The target is a sulfurtransferase.

Target sequence: MSDILKRIHSPASVRNDPNGNLFGAIPWSEHEAIERAAEIGITMNDNQWDIVLFVRDYYRGRGDEASAREVMKALGEEFAGDGGRKWLYQCFPGGPVNQASFIAGIPIPSGASDPSFGSRL

Starting nanobody: QVQLVESGGGLVQAGGSLRLSCVVSGSIPRNTILGWYRQAPGKQRELVAAITFFGYTDYVDSVKGRFTISKDNAKKTVYLQMNSLKPEDTADYFCNLFRRFSGGYQVWGQGTQVTVSS

Here is the predicted structure of the unmutated complex.
Amino acid sequence: MSDILKRIHSPASVRNDPNGNLFGAIPWSEHEAIERAAEIGITMNDNQWDIVLFVRDYYRGRGDEASAREVMKALGEEFAGDGGRKWLYQCFPGGPVNQASFIAGIPIPSGASDPSFGSRL
Amino acid sequence: QVQLVESGGGLVQAGGSLRLSCVVSGSIPRNTILGWYRQAPGKQRELVAAITFFGYTDYVDSVKGRFTISKDNAKKTVYLQMNSLKPEDTADYFCNLFRRFSGGYQVWGQGTQVTVSS
């Protein structure tokens, strides 16, 4: 049996970063994400985790440059095979960009945050 | 069970280039980061470059502008293009698969030696 978890090649950054916050990304953890999800009434499943990780990774690439519409477009393209935007809203009915960014511990992109105007990204 | 096999190491003169390949067997979950690490004799293994499942990359400062990590999802292969090589780049280079979160794990390849001569 290969116990992958016991095989550690010990760069301190890898051993101390089980959530993949490599190279100085905004600190975040699985525990923090679960707590944030609970604040908005979500118990995370595998599909929601995939969306949250995508949004967090996208933020690493674009930073504050990406609008909510750009993030939603990128999500639709990445998850087209899973059902696209319809599926994304099934996973996050309150808005995939808004809810996933909050859970991911990153700044919510501009244009995502105001459900009172009828658009929930 | 995921396995990693590196290739492409060798002897090269300073200023030269090499492309390392890492073939991944098995399924690669979306919560995975793939990376290249290196270890020179008598030194600790250090992260060189990482690529997320979704294709976002990062590098240690000493290789920025010279090294490029990439992947081919169809071939399940991760590459490290190493340009403008320097003697201090001499090391064993290891491919790593890191699965995030509780129940996460790491997988290491066997390594491929890169030697840069002056």

Nothing here was measured at the bench: the structures and all effects on binding are a model's predictions.

## Step 1: I33A and Y59W

The binder's I33, in CDR1, lay against target G20 and L22, while Y59 in CDR2 grazed target F23. With I33A and Y59W, the binder was predicted to bind more avidly, and this became the template for further swaps. Neither new residue kept a steady contact. The pose shifted, binder R30 traded its salt bridge with target D50 for one with E78, and packing on target P11 and P18 was lost. The gain may have come from this reseating, but neither swap can be credited alone.

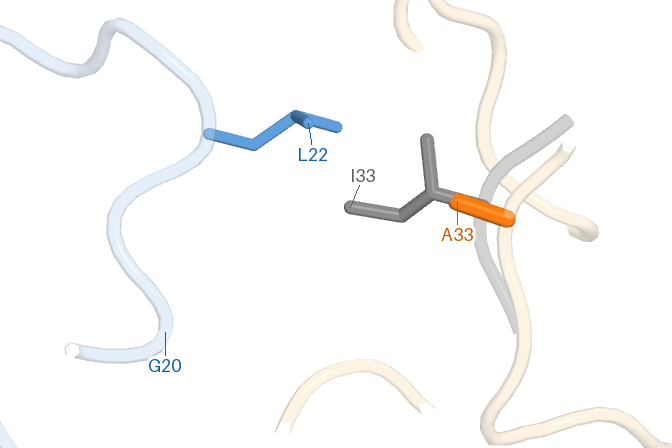
I33A beside target G20 and L22, with the old side chain gray, the new one orange and target residues blue. Each close-up shows one of several predicted models, with close polar atoms joined by dashes; the discussion ignores those that don't recur across predictions.

## Step 2: R30K, N31L and N96H

In CDR1, R30 rested on target D50 and F79 and formed salt bridges with E78 and D82, while N31 brushed target D50 and L53. N96 in CDR3 had no steady partner. Once all three were swapped, the binder was expected to bind far worse, so the template stayed. No reliable pose emerged. Lysine keeps the charge but may not span two carboxylates as arginine can, though the other swaps could also be responsible.

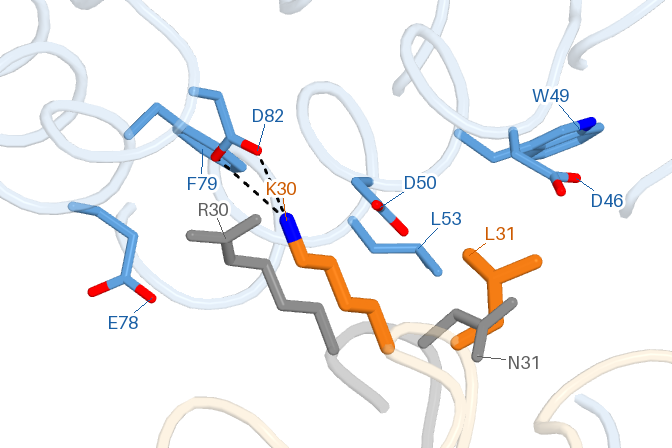
R30K and N31L near target D50, L53, E78, F79 and D82.

## Step 3: Y56E

The binder's Y56, in CDR2, leaned on target D57. According to the model, Y56E likely diminished binding greatly, and it was dropped. The variant could not be placed with confidence. Glutamate probably both removed the ring's packing and brought a repelling charge toward the aspartate.

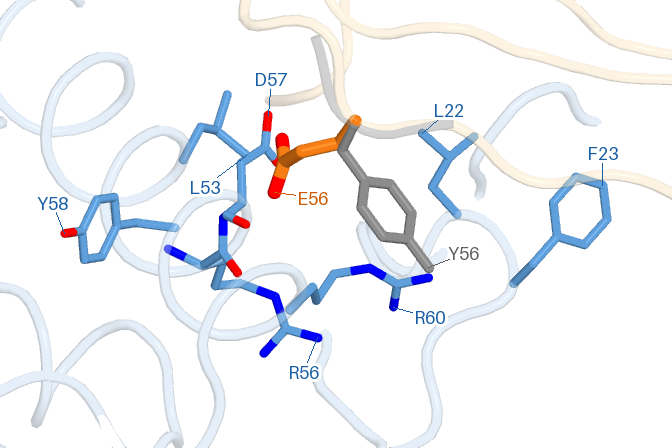
Y56E, overlaid on the earlier pose, near target R56, D57 and R60.

## Step 4: R30V

Binder R30, with its salt bridges to target E78 and D82, was now changed alone. R30V worsened predicted binding sharply and was discarded. There was no dependable pose, but a short, neutral valine cannot form those bridges, suggesting that this acidic patch needs reach and positive charge.

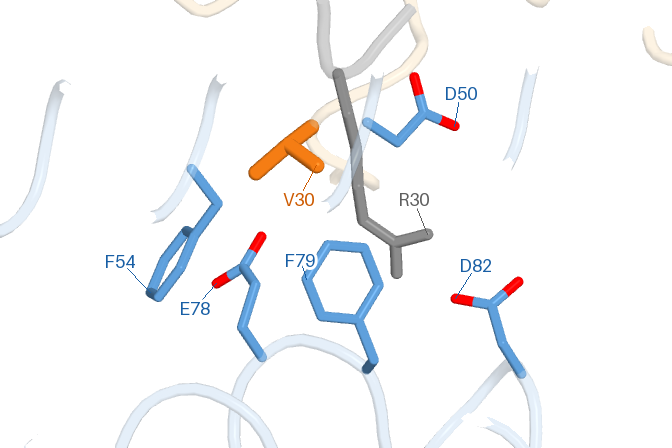
R30V facing target D50, E78, F79 and D82.

## Step 5: G104D

G104 in CDR3 only skimmed target R7. Predicted affinity with G104D was essentially unaltered, and the template kept its glycine. The aspartate found no lasting partner, although a shift in pose brought binder D58 against target L22. The position seemed too peripheral to exploit the nearby arginine.

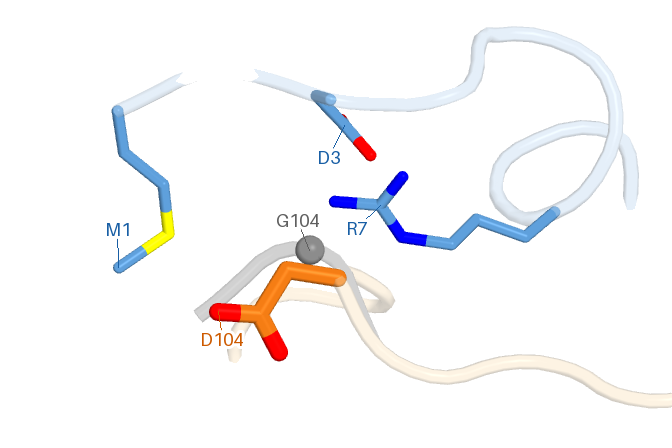
G104D near target M1, D3 and R7.

## Step 6: F53H and R100V

F53 in CDR2 grazed target E78, whereas R100 in CDR3 paired with target D17 and D57 and lay along L53. With F53H and R100V, the modelled binder bound far less avidly, and neither swap was kept. No convincing pose was found. Losing the arginine's salt bridges is the likelier cause, though the swaps were not separated.

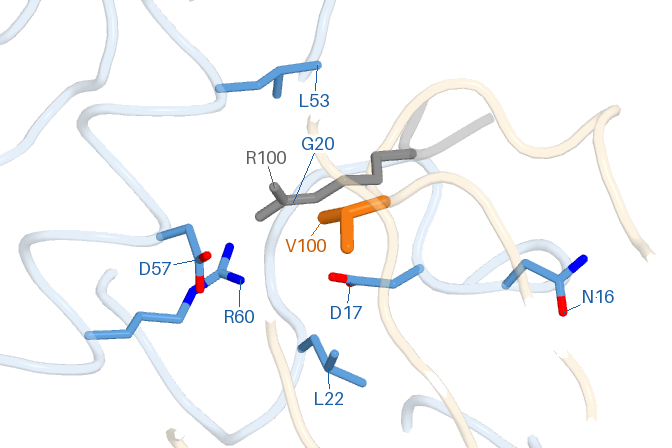
R100V among target D17, L53, D57 and R60.

## Step 7: R30Y, F98Y and R100L

Binder R30 and R100 each held target carboxylates, while F98 in CDR3 just reached target D17. When these three swaps were made, the forecast was for much worse binding, and the template stood. The model settled on no pose, plausibly because both arginine anchors had gone at once.

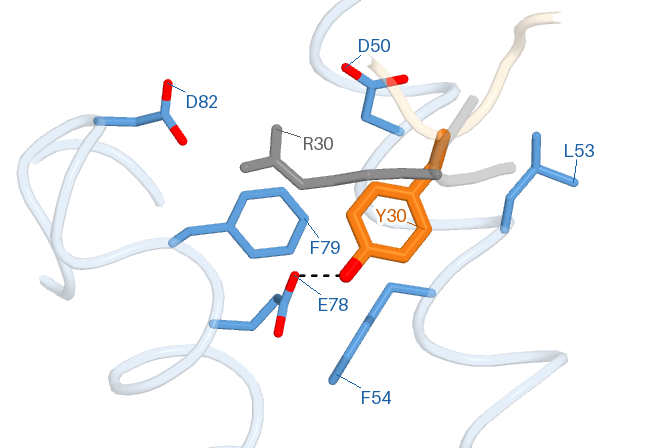
R30Y near target D50, F54, E78, F79 and D82.

## Step 8: F101P

F101 in CDR3 sat against target E30, W49 and L53. By the model's account, F101P likely enhanced binding, and it joined the template. The proline nestled against target W28, E30 and W49, and in the shifted pose binder R99 gained a salt bridge to target D46. A compact ring may fit this aromatic patch better, and proline may also stiffen the loop.

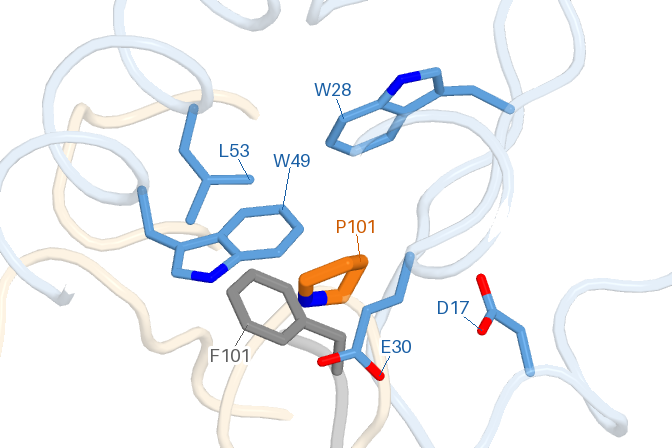
F101P beside target W28, E30, W49 and L53.

## Step 9: N31I and R100N

Binder N31 lightly touched target D46, D50 and L53, and binder R100 lay on target L53 while pairing with D57. Taken together, N31I and R100N severely worsened computed binding and were set aside. The pose was uncertain. Asparagine lacks the length and charge for that salt bridge, although a hydrophobic isoleucine near two aspartates may also have hurt.

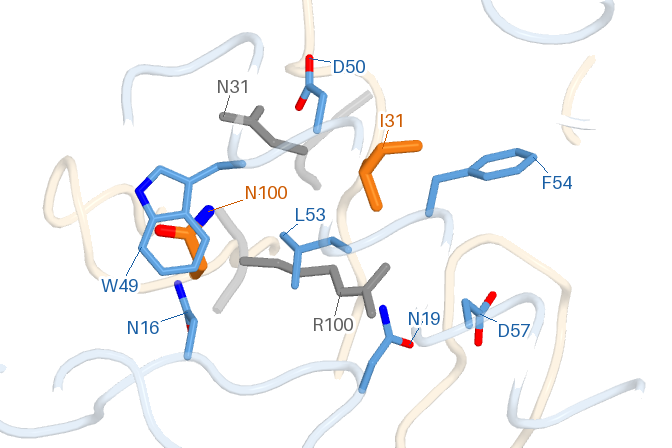
R100N and N31I near target D50, L53 and D57.

## Step 10: A33I

Binder A33 had no steady target contact, and this swap restored the original isoleucine. Predicted affinity was badly compromised, so alanine stayed. No trustworthy pose remained, and the contacts do not explain the loss.

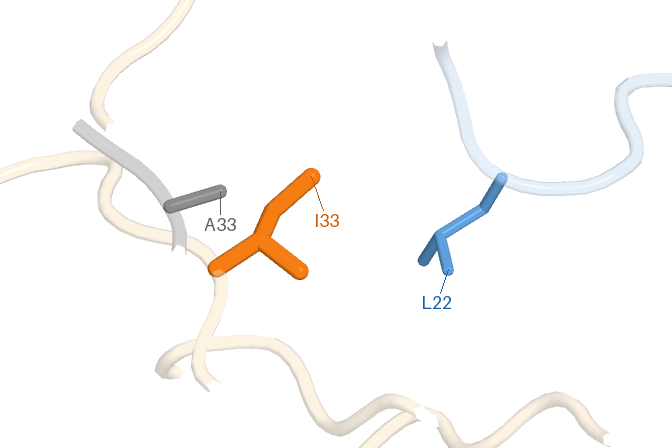
A33I beside target L22.

## Step 11: F98R and Q106E

In CDR3, F98 now rested on target P18 and N19, while Q106 had no regular partner. With F98R and Q106E, the binder was expected to bind much less avidly, and the template was unchanged. Without a credible pose, the loss cannot be assigned to the missing ring or to either new charge.

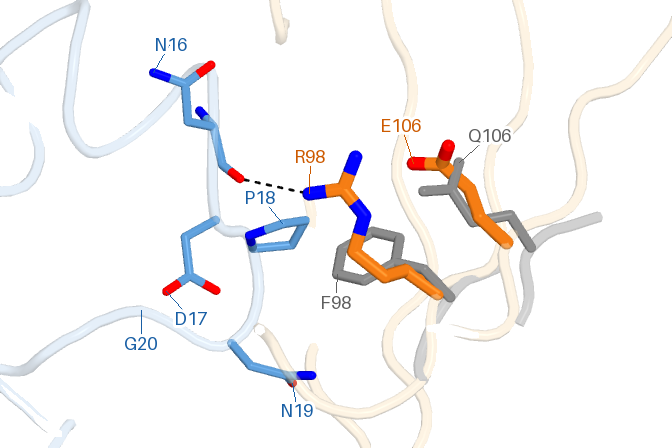
F98R and Q106E near target D17, P18 and N19.

## Step 12: D58N

D58 in CDR2 lay against target F23. With D58N made, the model had the binder binding about equally well, and the swap was not adopted. Asparagine contacted target L22 and F23 and hydrogen-bonded to the L22 backbone, while a shift brought binder T52 onto target F23. The negative charge appeared dispensable, and the extra contacts brought no evident benefit.

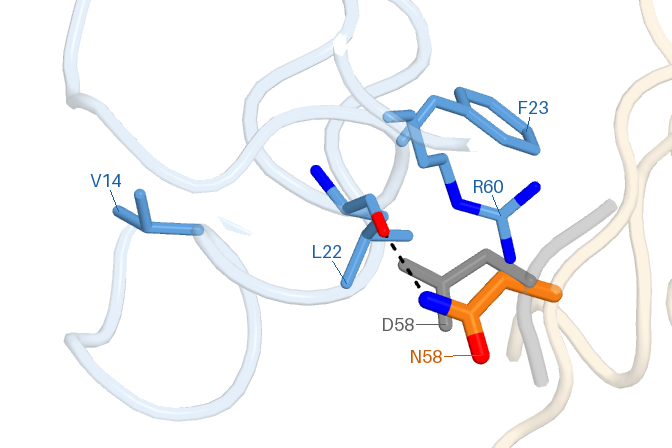
D58N beside target L22, F23 and R60.

## Step 13: P29S, A33I and F98R

Neither P29 nor A33 in CDR1 steadily touched the target, while binder F98 lay on target P18 and N19. From what the model said, the three swaps likely enhanced binding, and all entered the template. None of the new residues held a steady contact. The pose shifted, binder R99 lost its bridge to target D46, and binder R100 came near the like charge of target R60, so the contacts do not explain the gain. A33I had fared badly alone, as had F98R with Q106E, which suggests that their effects depend on the surrounding loops.

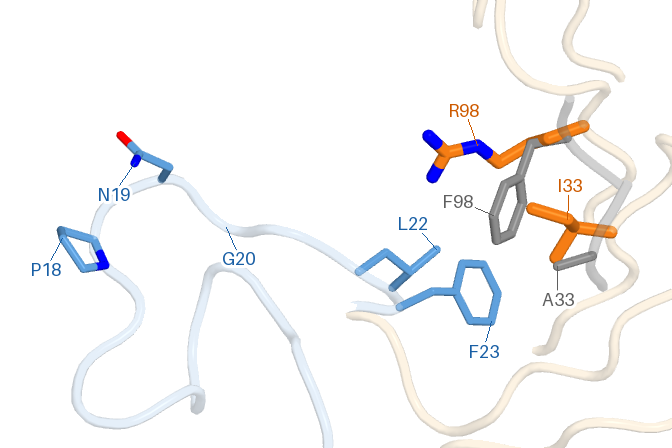
F98R and A33I near target P18, N19, G20 and L22.

## Step 14: R30Y and R100Y

Binder R30 bridged target E78 and D82 and hydrogen-bonded to the E78 backbone, while binder R100 paired with target D57. This pair of tyrosines greatly worsened modelled binding and was rejected. The binder took a different pose, with Y30 against target D50, F54, E78 and F79, and Y100 against target F23, E30 and W49. Y30 also hydrogen-bonded to target D50 and E78, but apparently none of this replaced the salt bridges.

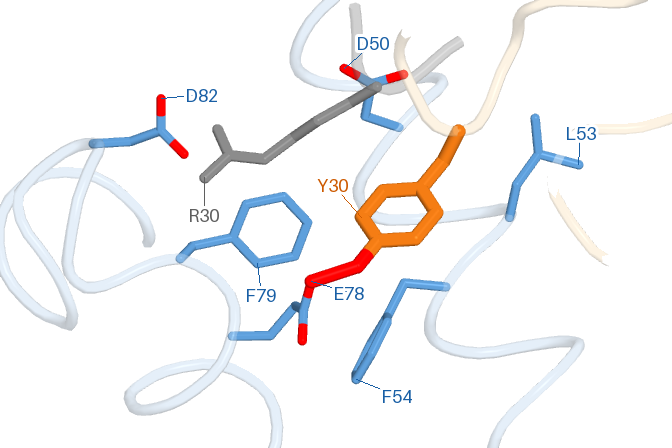
R30Y among target D50, F54, E78 and F79.

## Step 15: F54L, R100N and S102L

The binder's F54, in CDR2, was bedded against target L53, F54, D57, E78 and F79. In CDR3, R100 held target D57 and S102 grazed target E30. Computed affinity for the triple swap was heavily compromised, and the template stayed. No pose was secure. Losing the aromatic packing, the salt bridge or both could account for it.

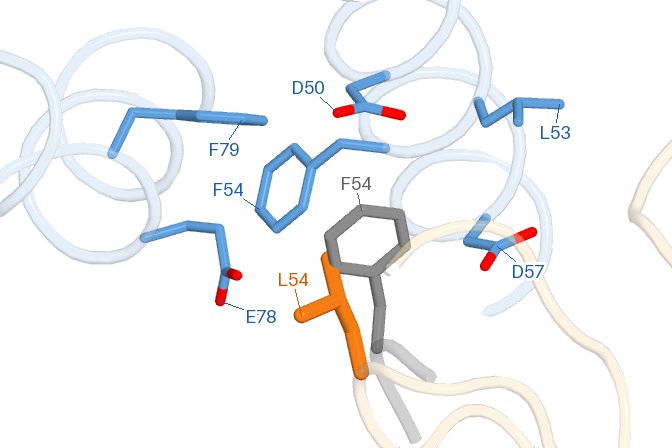
F54L, overlaid on the earlier pose, near target L53, F54, D57 and F79.

## Step 16: N31D, D58E and S102A

Binder N31 brushed target D50 and L53, D58 rested on target F23, and S102 skimmed target E30. With these swaps, the binder was predicted to bind much as before, and none was carried forward. In the shifted pose, D31 grazed target L53 and A102 target E30. E58 lay on target L22 and F23, hydrogen-bonded to the F23 backbone and formed a salt bridge with R60. Those gains may have been offset by the cost of shedding water, or by the other swaps.

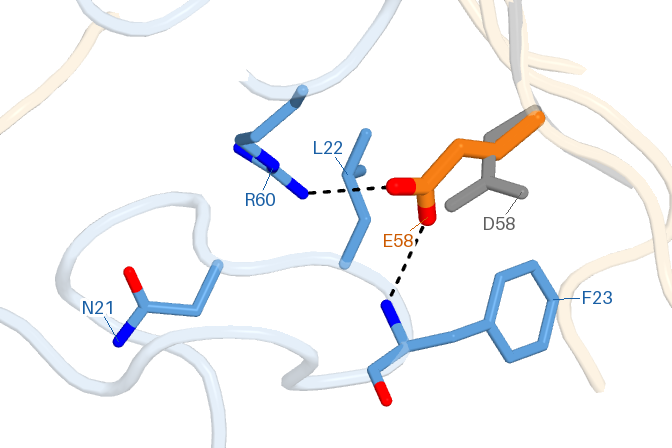
D58E near target L22, F23 and R60, with the old binder overlaid on the new pose.

## Step 17: R30K, F54R and D58G

Binder R30 held target E78 and D82, binder F54 covered the patch around target L53 and F79, and D58 met target F23. Once these were swapped, predicted binding was far worse, and the template was retained. The model gave no firm pose. Arginine probably suits the largely hydrophobic patch poorly, though lysine and glycine may share the blame.

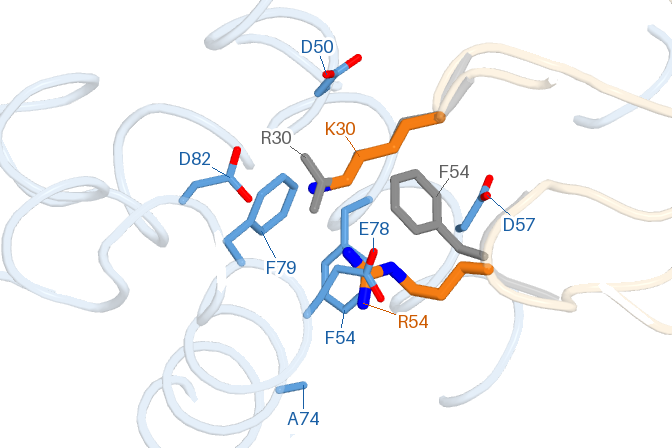
F54R and R30K, overlaid on the earlier pose, near target F54, E78, F79 and D82.

## Step 18: W59V and P101W

Binder W59 just reached target H9, and P101 sat against target E30 and W49. The model indicated that W59V and P101W likely diminished binding by a wide margin, and both were dropped. The pose shifted, with V59 grazing target I4 and R7, and W101 contacting target H9, E30, W49 and L53. The bulky indole may have seated the loop less well than proline, but W59V could also have contributed.

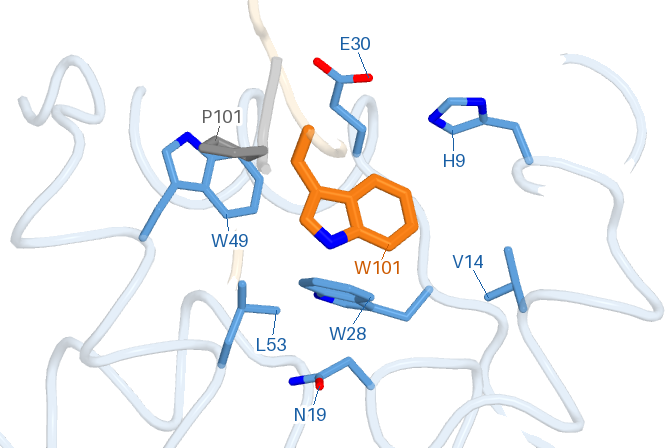
P101W among target H9, E30, W49 and L53.

## The final design

The best design was the template from step 13, predicted to bind far better than the start, with a confidently modelled interface. It carried P29S, Y59W, F98R and F101P, position 33 having returned to isoleucine.

Final sequence: QVQLVESGGGLVQAGGSLRLSCVVSGSISRNTILGWYRQAPGKQRELVAAITFFGYTDWVDSVKGRFTISKDNAKKTVYLQMNSLKPEDTADYFCNLRRRPSGGYQVWGQGTQVTVSS

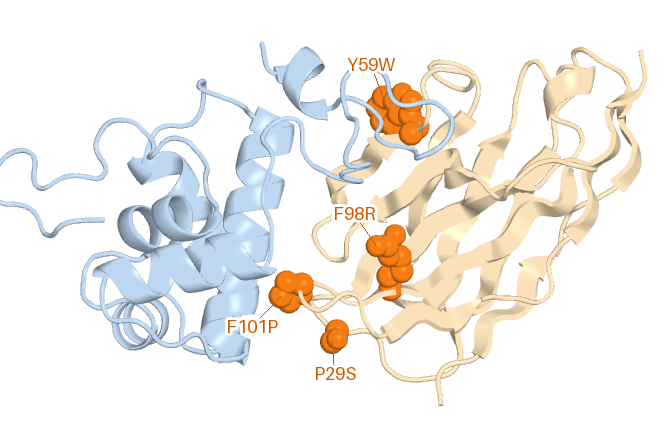
The whole final complex, with the target pale blue, the binder pale orange and side chains that differ from the start as orange spheres.

The predictions favor long, positive side chains facing this target's acids: binder R30 for target E78 and D82, and binder R100 for target D57. Every variant lacking either arginine fared far worse, although only R30 was changed alone. In CDR2 they favor aromatic rings, with F54 on the patch formed by target L53, F54 and F79, and Y56 against target D57, R60 and G61. At binder position 101, a compact proline is preferred beside target E30 and W49.

Binder T52, hydrogen-bonded to target D57, and framework L47, against target L22, also belong to the interface but were never varied. Binder position 58, on target F23, tolerates aspartate, asparagine or glutamate, while positions 33 and 98 should be judged together with their neighbours. The predictions argue against neutral replacements for the two anchoring arginines and against an acid at 56. Less certainly, they disfavor losing the ring at 54 or adding bulk at 101.